# Supplementary Note: Sequence changes in a nanobody against papillomavirus protein E6

Target, protein E6 from Papillomaviridae (possibly one domain of it): MEPVYSIPALCRLCRVTIDRLHLPCLFCHNVLSLGDLYSFMFKDLNVVIRGYRLFACCVNCLLISANYEMQQYYQCTANASTVQCLTRKSLLFLYVRCDVCMKPLSATEKFDCLTKNDEMHLVRSIWRGTCRLCRKK

Starting binder, a 118-residue nanobody: EVQLVESGGGLVQPGGSLRLSCAASGYTFSPLGFGWYRQAPGKGREFVAAILGVSSTNYADSVKGRFTISRDNSKNTVYLQMNSLRAEDTAVYYCAARLSVDDDKEYWGQGTQVTVSS

Predicted complex (target, then binder):
Amino acid sequence: MEPVYSIPALCRLCRVTIDRLHLPCLFCHNVLSLGDLYSFMFKDLNVVIRGYRLFACCVNCLLISANYEMQQYYQCTANASTVQCLTRKSLLFLYVRCDVCMKPLSATEKFDCLTKNDEMHLVRSIWRGTCRLCRKK
Amino acid sequence: EVQLVESGGGLVQPGGSLRLSCAASGYTFSPLGFGWYRQAPGKGREFVAAILGVSSTNYADSVKGRFTISRDNSKNTVYLQMNSLRAEDTAVYYCAARLSVDDDKEYWGQGTQVTVSS
């Protein structure tokens, strides 16, 4: 069973700063820029071990992935209040990713969804909403 | 259980062509992406080609212009069309699939042998 690493855990293990990481993208195999590394880390994703090599995912491939999943794995739509009824949980205790960029929603962003009673989408059995950055668009 | 089965390998002369297939089963959702990898004797496994979503493709420099990856979601199958084969393309070819970005699991086939020899 291969270990699973976050970017911060990998940096700590290897005793390097994030700008010294040279990770290829799992999908396109291009080496991630510093911006791609921060995106991957900020989106709470884990490095994949493939043989003796480590992989992450660049911003562009994450956007393509989010769109594909929405189109192919969409299950239903419900307003934020209805999601709380369906799951029997406060939205604050649910793991929610952004529809567009895959960023996990912060507590503040989940509160935004509730206040506005946003439409949320169930995709691959995980609820999605809109983060503050993607909301501006 | 998730399974990947490669087929289409064989012996071919330099300059020839082969089409590899990888049939995927045991999924609830069509995989997010597929990749082809190869491993020659005494060497590590190397990237050949990948397809993300419907049509976003990427290739190793060594195969660009000669190999084409494609997928048929209705059959849960990915293909690798290999043209202008060279002796250096001799390897076991492996199919890999990834179901989603936030699933850490990656699935691999058992491999199919491609031999390019005079």
């Amino acid at each position: 069973m291969e270990p699973v690493y976050s970017i911060p855990a990998l940096c700590r293990l290897c005793r390097v700063t994030i700008d010294r990481l040279h990770l290829p993208c799992l999908f396109c195999h291009n080496v991630l820029s510093l911006g791609d590394l921060y995106s991957f880390m900020f989106k709470d994703l884990n490095v994949v071990i493939r043989g003796y090599r480590l992989f992450a995912c660049c911003v562009n491939c994450l956007l393509i992935s989010a769109n594909y999943e929405m189109q192919q794995y969409y299950q239903c739509t419900a307003n934020a209040s209805t999601v709380q009824c369906l799951t029997r949980k406060s939205l604050l205790f649910l793991y929610v990713r952004c529809d567009v960029c895959m960023k996990p929603l912060s507590a503040t962003e989940k509160f935004d969804c509730l206040t506005k009673n946003d439409e949320m989408h169930l995709v691959r059995s995980i609820w999605r909403g809109t983060c503050r950055l993607c909301r501006k668009k | 259980e998730v399974q990947l089965v490669e087929s289409g390998g064989g012996l071919v002369q330099p300059g020839g062509s082969l089409r590899l297939s990888c049939a995927a089963s045991g999924y609830t959702f069509s995989p997010l992406g597929f990749g082809w990898y190869r491993q020659a004797p005494g060497k590590g496994r190397e990237f050949v080609a990948a397809i993300l979503g419907v049509s976003s493709t990427n290739y190793a420099d060594s195969v660009k212009g000669r190999f084409t990856i494609s997928r048929d979601n209705s059959k849960n199958t990915v293909y690798l069309q290999m043209n202008s084969l060279r002796a250096e393309d001799t390897a076991v070819y492996y199919c890999a699939a990834r179901l989603s970005v936030d699933d850490d699991k990656e699935y691999w086939g058992q491999g199919t042998q491609v031999t390019v020899s005079s």

Both chains are numbered sequentially, so nanobody positions do not follow an antibody numbering scheme. E6 of high-risk human papillomaviruses is best known for promoting degradation of the tumour suppressor p53.

The site on E6 combines a greasy surface (L26, F27, C61, L62, I64), a helical edge with polar and aromatic groups (S65, Y68, E69, Q72, Y73), a strand (V48, I49, R50) and two further arginines, R97 and R124. In the starting model, CDR1 of the binder lay along the helical edge: F29 packed on Y73 and R124, S30 hydrogen-bonded to Y68, and L32 sat against F27, S65 and Y68. From CDR2, L52 packed on F27, C61 and I64. In CDR3, V101 packed on L45 and L62, D102 paired with R97 and E106 with R50, while R98 packed on L26 and F27 but lay close to R50, a like charge.

All structures here are models, and every effect on binding is a computed judgement, taken from how a structure prediction model scored the interface; nothing was measured. Each variant was built on the running best, the highest-ranked design up to that point.

## 1. S30V/L52P

The first variant joined a CDR1 mutation, S30V, to a CDR2 mutation, L52P. Predicted binding was greatly reduced, and the starting design remained the running best. S30 had hydrogen-bonded to the target's Y68 through its side chain and to Y73 through its backbone, and L52 had filled the patch formed by F27, C61 and I64. The variant gave no reliable placement on E6. Valine cannot replace the side-chain hydrogen bond and proline is a smaller, more rigid residue than leucine, so either change may have contributed; the pair does not separate them.

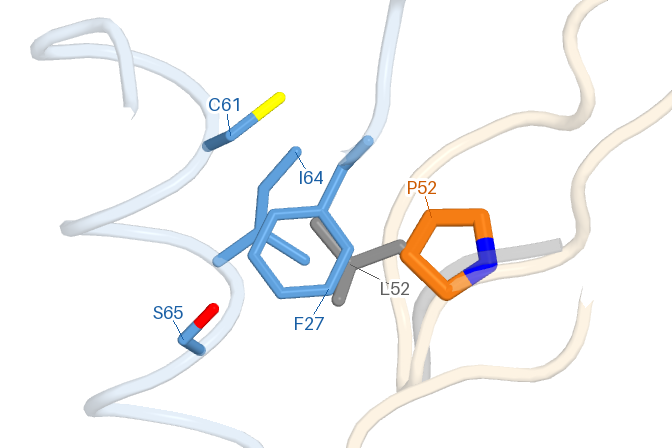
L52P laid onto the earlier design's pose, beside target residues F27, C61, I64 and S65, with the old side chain in gray, the new one in orange and the target's residues in blue. Throughout, dashed lines are the polar contacts of just the one model drawn; the discussion ignores those that don't recur across predictions.

## 2. V54T/D104T

V54T in CDR2 was combined with D104T in CDR3. This variant was a better predicted binder than the starting design and became the running best. T54 kept the packing on the target's Y68 that V54 had made. At 104, aspartate had rested on V4, whereas threonine packed on V48. An uncharged side chain probably suits a valine neighbour better than an acid does, although the two mutations were not tested apart.

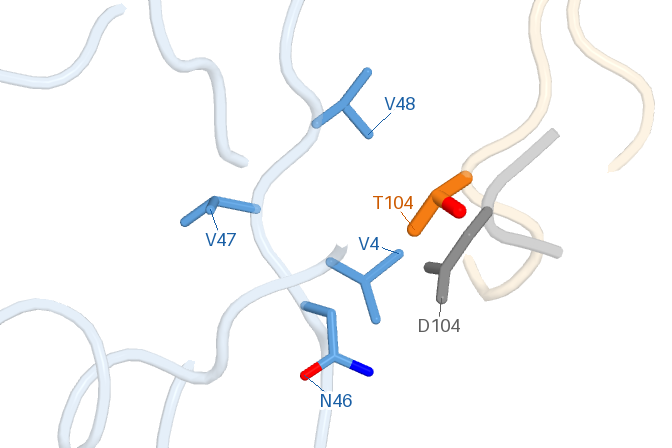
D104T beside target residues V4, N46, V47 and V48.

## 3. D102E

A single CDR3 mutation, D102E, was added to the running best. It was superior by the score and was carried forward. D102 already formed salt bridges with R97 and R124 of the target; E102 kept both and also packed on R97, while coming near E69, a like charge. The longer acid probably reaches the two arginines more fully, at a cost from E69 that appears tolerable.

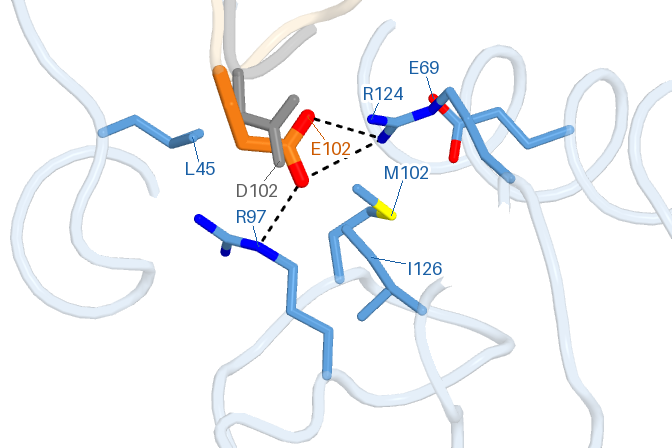
D102E among target residues L45, E69, R97, M102, R124 and I126.

## 4. F29D

In CDR1, F29D replaced an aromatic side chain with an acidic one. Predicted affinity was essentially unchanged, and the running best stayed in place. F29 had packed on the target's Y73 and R124; D29 kept only the contact with Y73, and neighbouring S30 lost its hydrogen bond to Y68. Since these losses left the ranking level, the aromatic ring at 29 seems to contribute little.

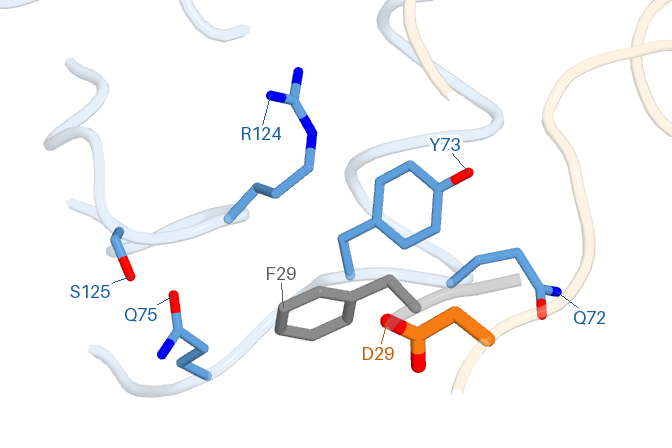
F29D beside target residues Q72, Y73, Q75, R124 and S125.

## 5. F29L/P31I

Two CDR1 mutations, F29L and P31I, were made together. By the score the variant was level with the running best, which was retained. L29 held no lasting contact with E6, and I31 made only marginal contact with Y68 and Y73, in place of the backbone hydrogen bond from P31 to Y68. S30 packed on Y73 but gave up its hydrogen bond to Y68. The contacts alone would have suggested a loss, so they do not explain the level result.

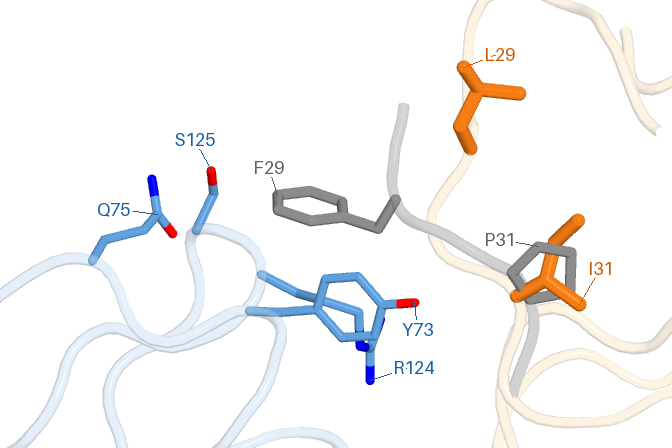
F29L and P31I beside target residues Y73, Q75, R124 and S125.

## 6. L32K/L99F

This variant paired L32K in CDR1 with L99F in CDR3. It was a far poorer predicted binder, and the running best did not change. L32 had packed on the target's F27, S65 and Y68, while L99 had made only slight contact with Y73. No dependable pose was obtained with the two mutations. A charged lysine is a poor match for the surface around F27, which may account for much of the loss, but the share due to L99F is unknown.

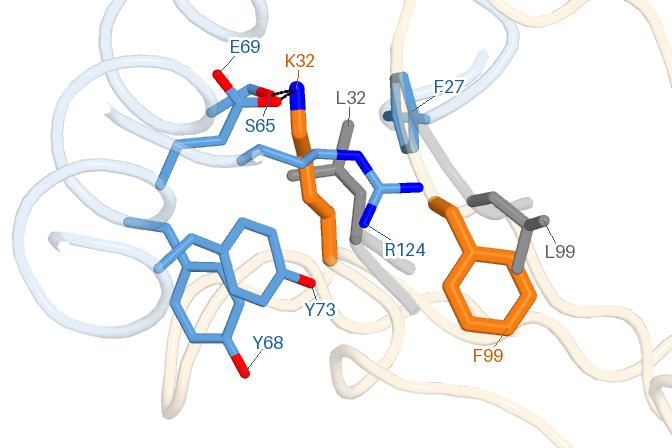
L32K and L99F among target residues F27, S65, Y68, E69, Y73 and R124.

## 7. L52E/S56L

Both mutations fell in CDR2: L52E and S56L. Predicted affinity was much lower, and the running best was kept. E52 still touched the target's F27 but lost C61 and I64, while the residue at 56 moved its packing from I64 to C61. New contacts, including a hydrogen bond from the N58 side chain to the backbone of C28, did not compensate. Placing a negative charge against a greasy patch is the likelier fault, though S56L was never tested alone.

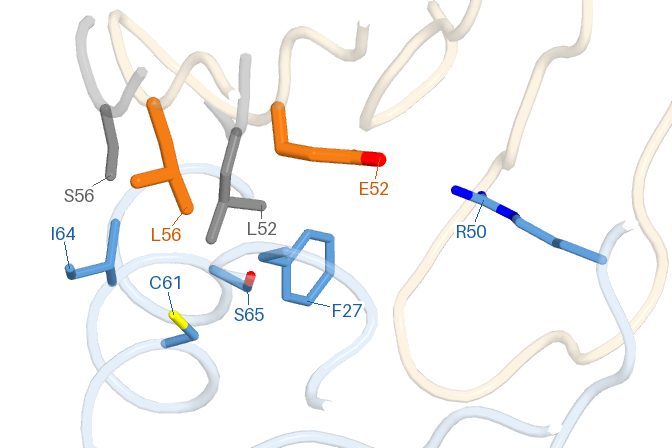
L52E and S56L among target residues F27, R50, C61, I64 and S65.

## 8. R98D/S100H

Two CDR3 mutations, R98D and S100H, were introduced together. Predicted binding was improved, and the variant became the running best. R98 had packed on the target's L26, F27 and V48 with its charge close to that of R50; D98 kept L26 and F27 and formed a salt bridge with R50. H100 packed on and hydrogen-bonded to R124, which S100 had only grazed. Replacing a repulsion with an attraction at R50 offers a plausible reason, but H100 may share the credit.

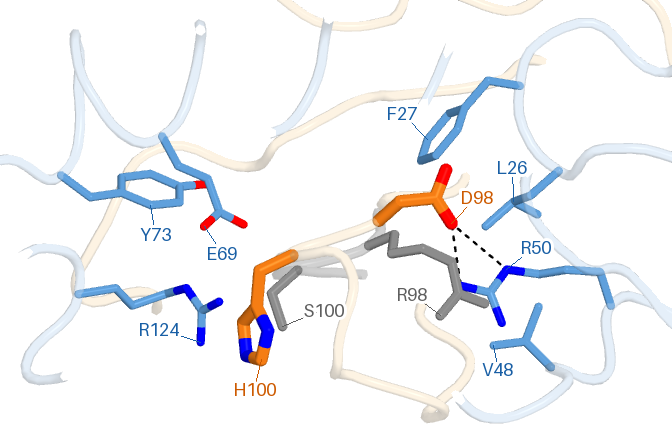
R98D and S100H among target residues L26, F27, V48, R50, E69, Y73 and R124.

## 9. P31L/H100Q

P31L in CDR1 was joined to H100Q in CDR3. The variant was greatly inferior by the score, leaving the running best as it was. P31 had offered a backbone hydrogen bond to the target's Y68, and H100 had engaged R124. Neither new side chain could be placed with confidence, so the contacts do not show which mutation did the damage.

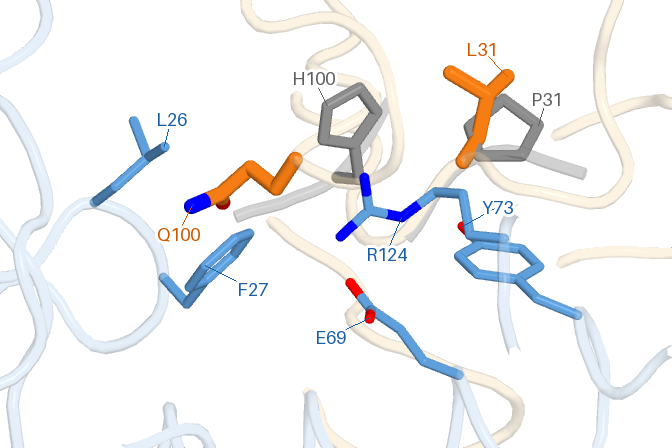
P31L and H100Q laid onto the earlier design's pose, beside target residues L26, F27, E69, Y73 and R124.

## 10. S30I/H100Q

H100Q appeared again, this time with S30I in CDR1. Predicted binding was reduced, and the running best was retained. Q100 kept both the packing and the hydrogen bond to the target's R124. I30 packed on Q72 and kept its backbone bond to Y73, but the side-chain hydrogen bond to Y68 was gone, as were contacts of P31 and T54 with that same tyrosine. An isoleucine cannot hydrogen-bond through its side chain, which makes S30I the likelier source of the loss, without proving it.

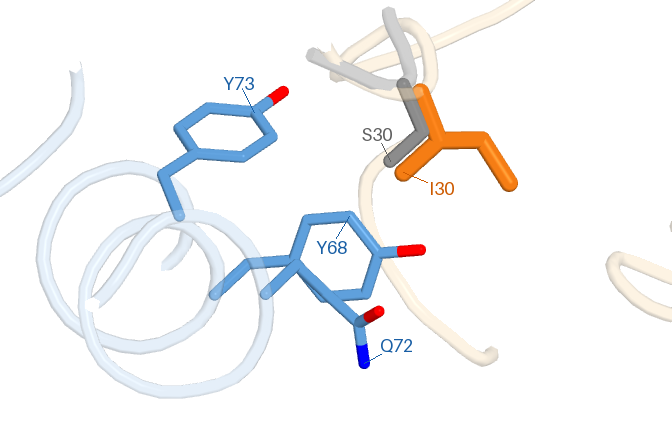
S30I beside target residues Y68, Q72 and Y73.

## 11. E106L

One CDR3 mutation, E106L, was tested alone. It made a poorer predicted binder, so the running best stood. E106 had packed on the target's I49 and hydrogen-bonded through its side chain to the backbone of G51. L106 packed on E2, V48 and R50 instead, and the backbone hydrogen bond from K105 to R50 disappeared. The added greasy contact apparently did not repay the lost polar ones.

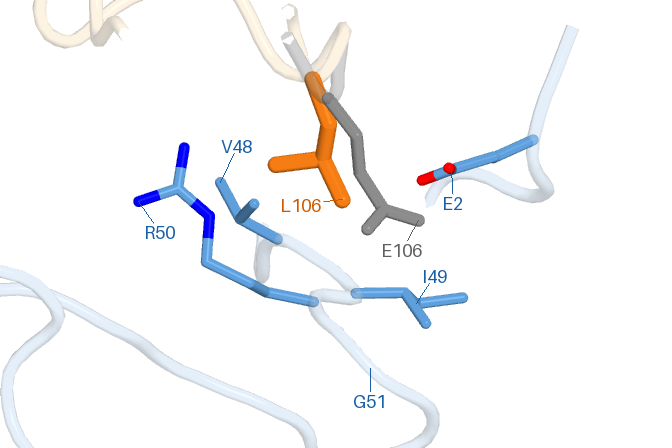
E106L among target residues E2, V48, I49, R50 and G51.

## 12. V101R/E102I

Adjacent CDR3 positions changed together in V101R/E102I. Predicted affinity was far lower, and the running best was unchanged. R101 kept L62, lost L45, and gained a salt bridge with the target's E69 and a hydrogen bond to S65, but it also lay near R128, a like charge. I102 only skimmed L45 and V48, and both salt bridges to R97 and R124 were lost. Leaving those two arginines without their acidic partner probably cost more than R101 gained.

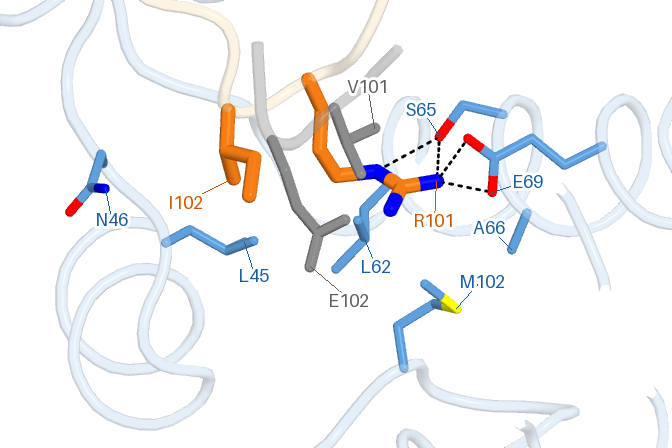
V101R and E102I among target residues L45, N46, L62, S65, A66, E69 and M102.

## 13. F29D

F29D was tested again, now on a running best that carried D98, H100 and E102. The predicted ranking again stayed level, and the mutation was not carried forward. D29 kept Y73 of the target and lost R124, as before, while V101 gained packing on E69. This fits the view that the side chain at 29 matters little.

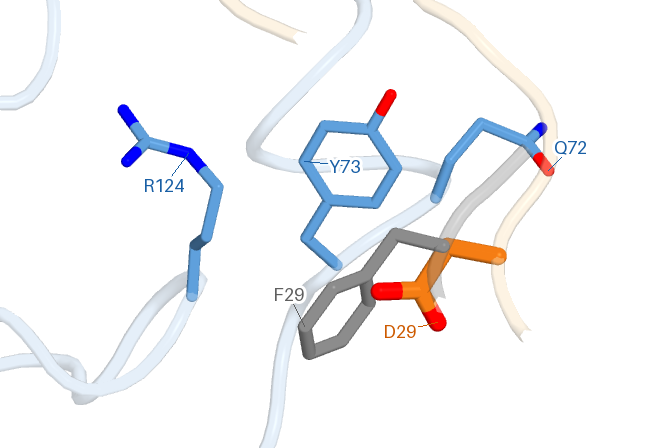
F29D beside target residues Q72, Y73 and R124.

## 14. L52M/E102K

L52M in CDR2 was combined with E102K in CDR3. The result was a much poorer predicted binder, and the running best was kept. M52 preserved all of L52's contacts with the target's F27, C61 and I64. K102, in contrast, gave up the salt bridges to R97 and R124, paired with D44 and lay close to R97. Reversing the charge beside two arginines is the likelier cause, though the mutations were not separated.

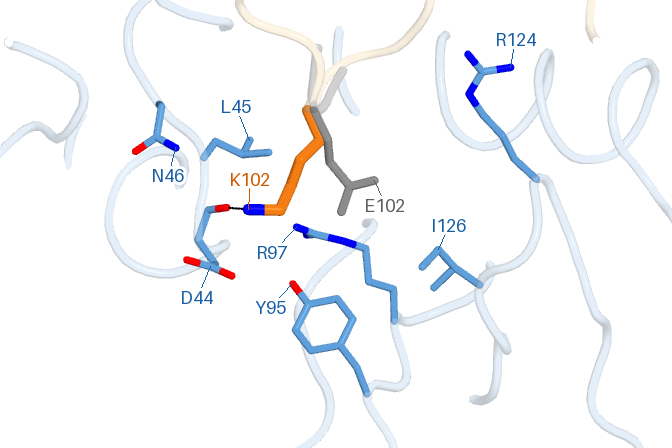
E102K among target residues D44, L45, N46, Y95, R97, R124 and I126.

## 15. N58S

The CDR2 mutation N58S was tested alone. It left predicted binding about the same, and the running best was not replaced. S58 kept the packing on the target's C28 and added a side-chain hydrogen bond to that residue's backbone, while T104 lost its contact with N46. The small gain and the small loss may simply have offset each other.

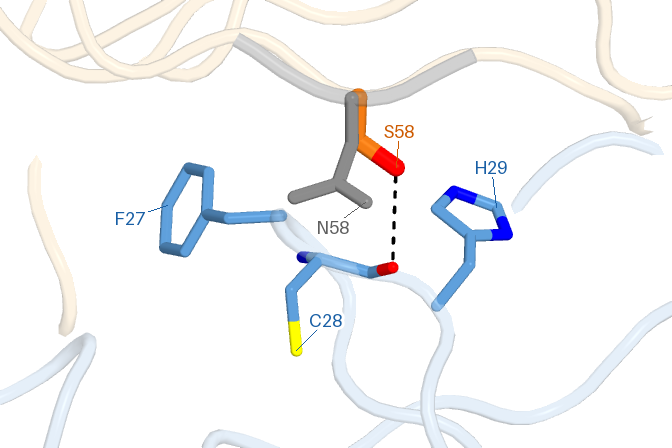
N58S beside target residues F27, C28 and H29.

## Final design

The overall best was the variant from section 8, which carries V54T, R98D, S100H, D102E and D104T. Its predicted binding was far better than that of the starting design, and its interface was modelled with confidence.

Final binder: EVQLVESGGGLVQPGGSLRLSCAASGYTFSPLGFGWYRQAPGKGREFVAAILGTSSTNYADSVKGRFTISRDNSKNTVYLQMNSLRAEDTAVYYCAADLHVEDTKEYWGQGTQVTVSS

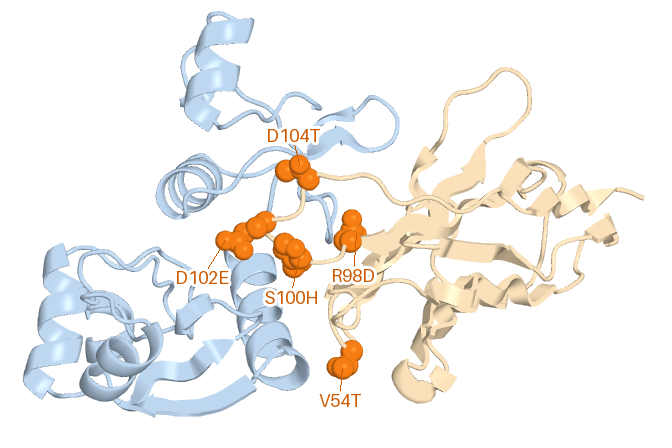
The whole final complex, with the target in pale blue, the binder in pale orange, and the side chains that differ from the start as orange spheres.

## What this target wants from a binder

The predictions favor acids facing the target's arginines. Position 102 gives the clearest case: glutamate surpassed aspartate on its own, and both variants that removed the acid fell far behind, although each carried a second mutation. Aspartate at 98, facing R50, and histidine at 100, facing R124, are favored as a pair. E106 is best kept, since leucine there was worse by itself.

Greasy side chains are favored where the binder meets F27, C61, I64 and L62, namely at L32, L52 and V101. Charge at these positions, and proline at 52, appeared only in variants that fell far behind, always alongside another mutation. Methionine at 52 kept the contacts, but its own effect remains unresolved.

On the helical edge, a small polar residue at 30 that can bond to Y68 seems preferable to valine or isoleucine, again on paired evidence. Threonine at 54 and 104 is supported only as a pair. Positions 29 and 58 tolerated change and offer room for other needs. Position 31 is less certain: isoleucine was neutral beside F29L, whereas leucine appeared in a variant that failed to give a reliable pose.

Above all, the predictions advise against placing positive charge near R50, R97 or R124, and against trading a polar contact for a greasy one merely to gain surface.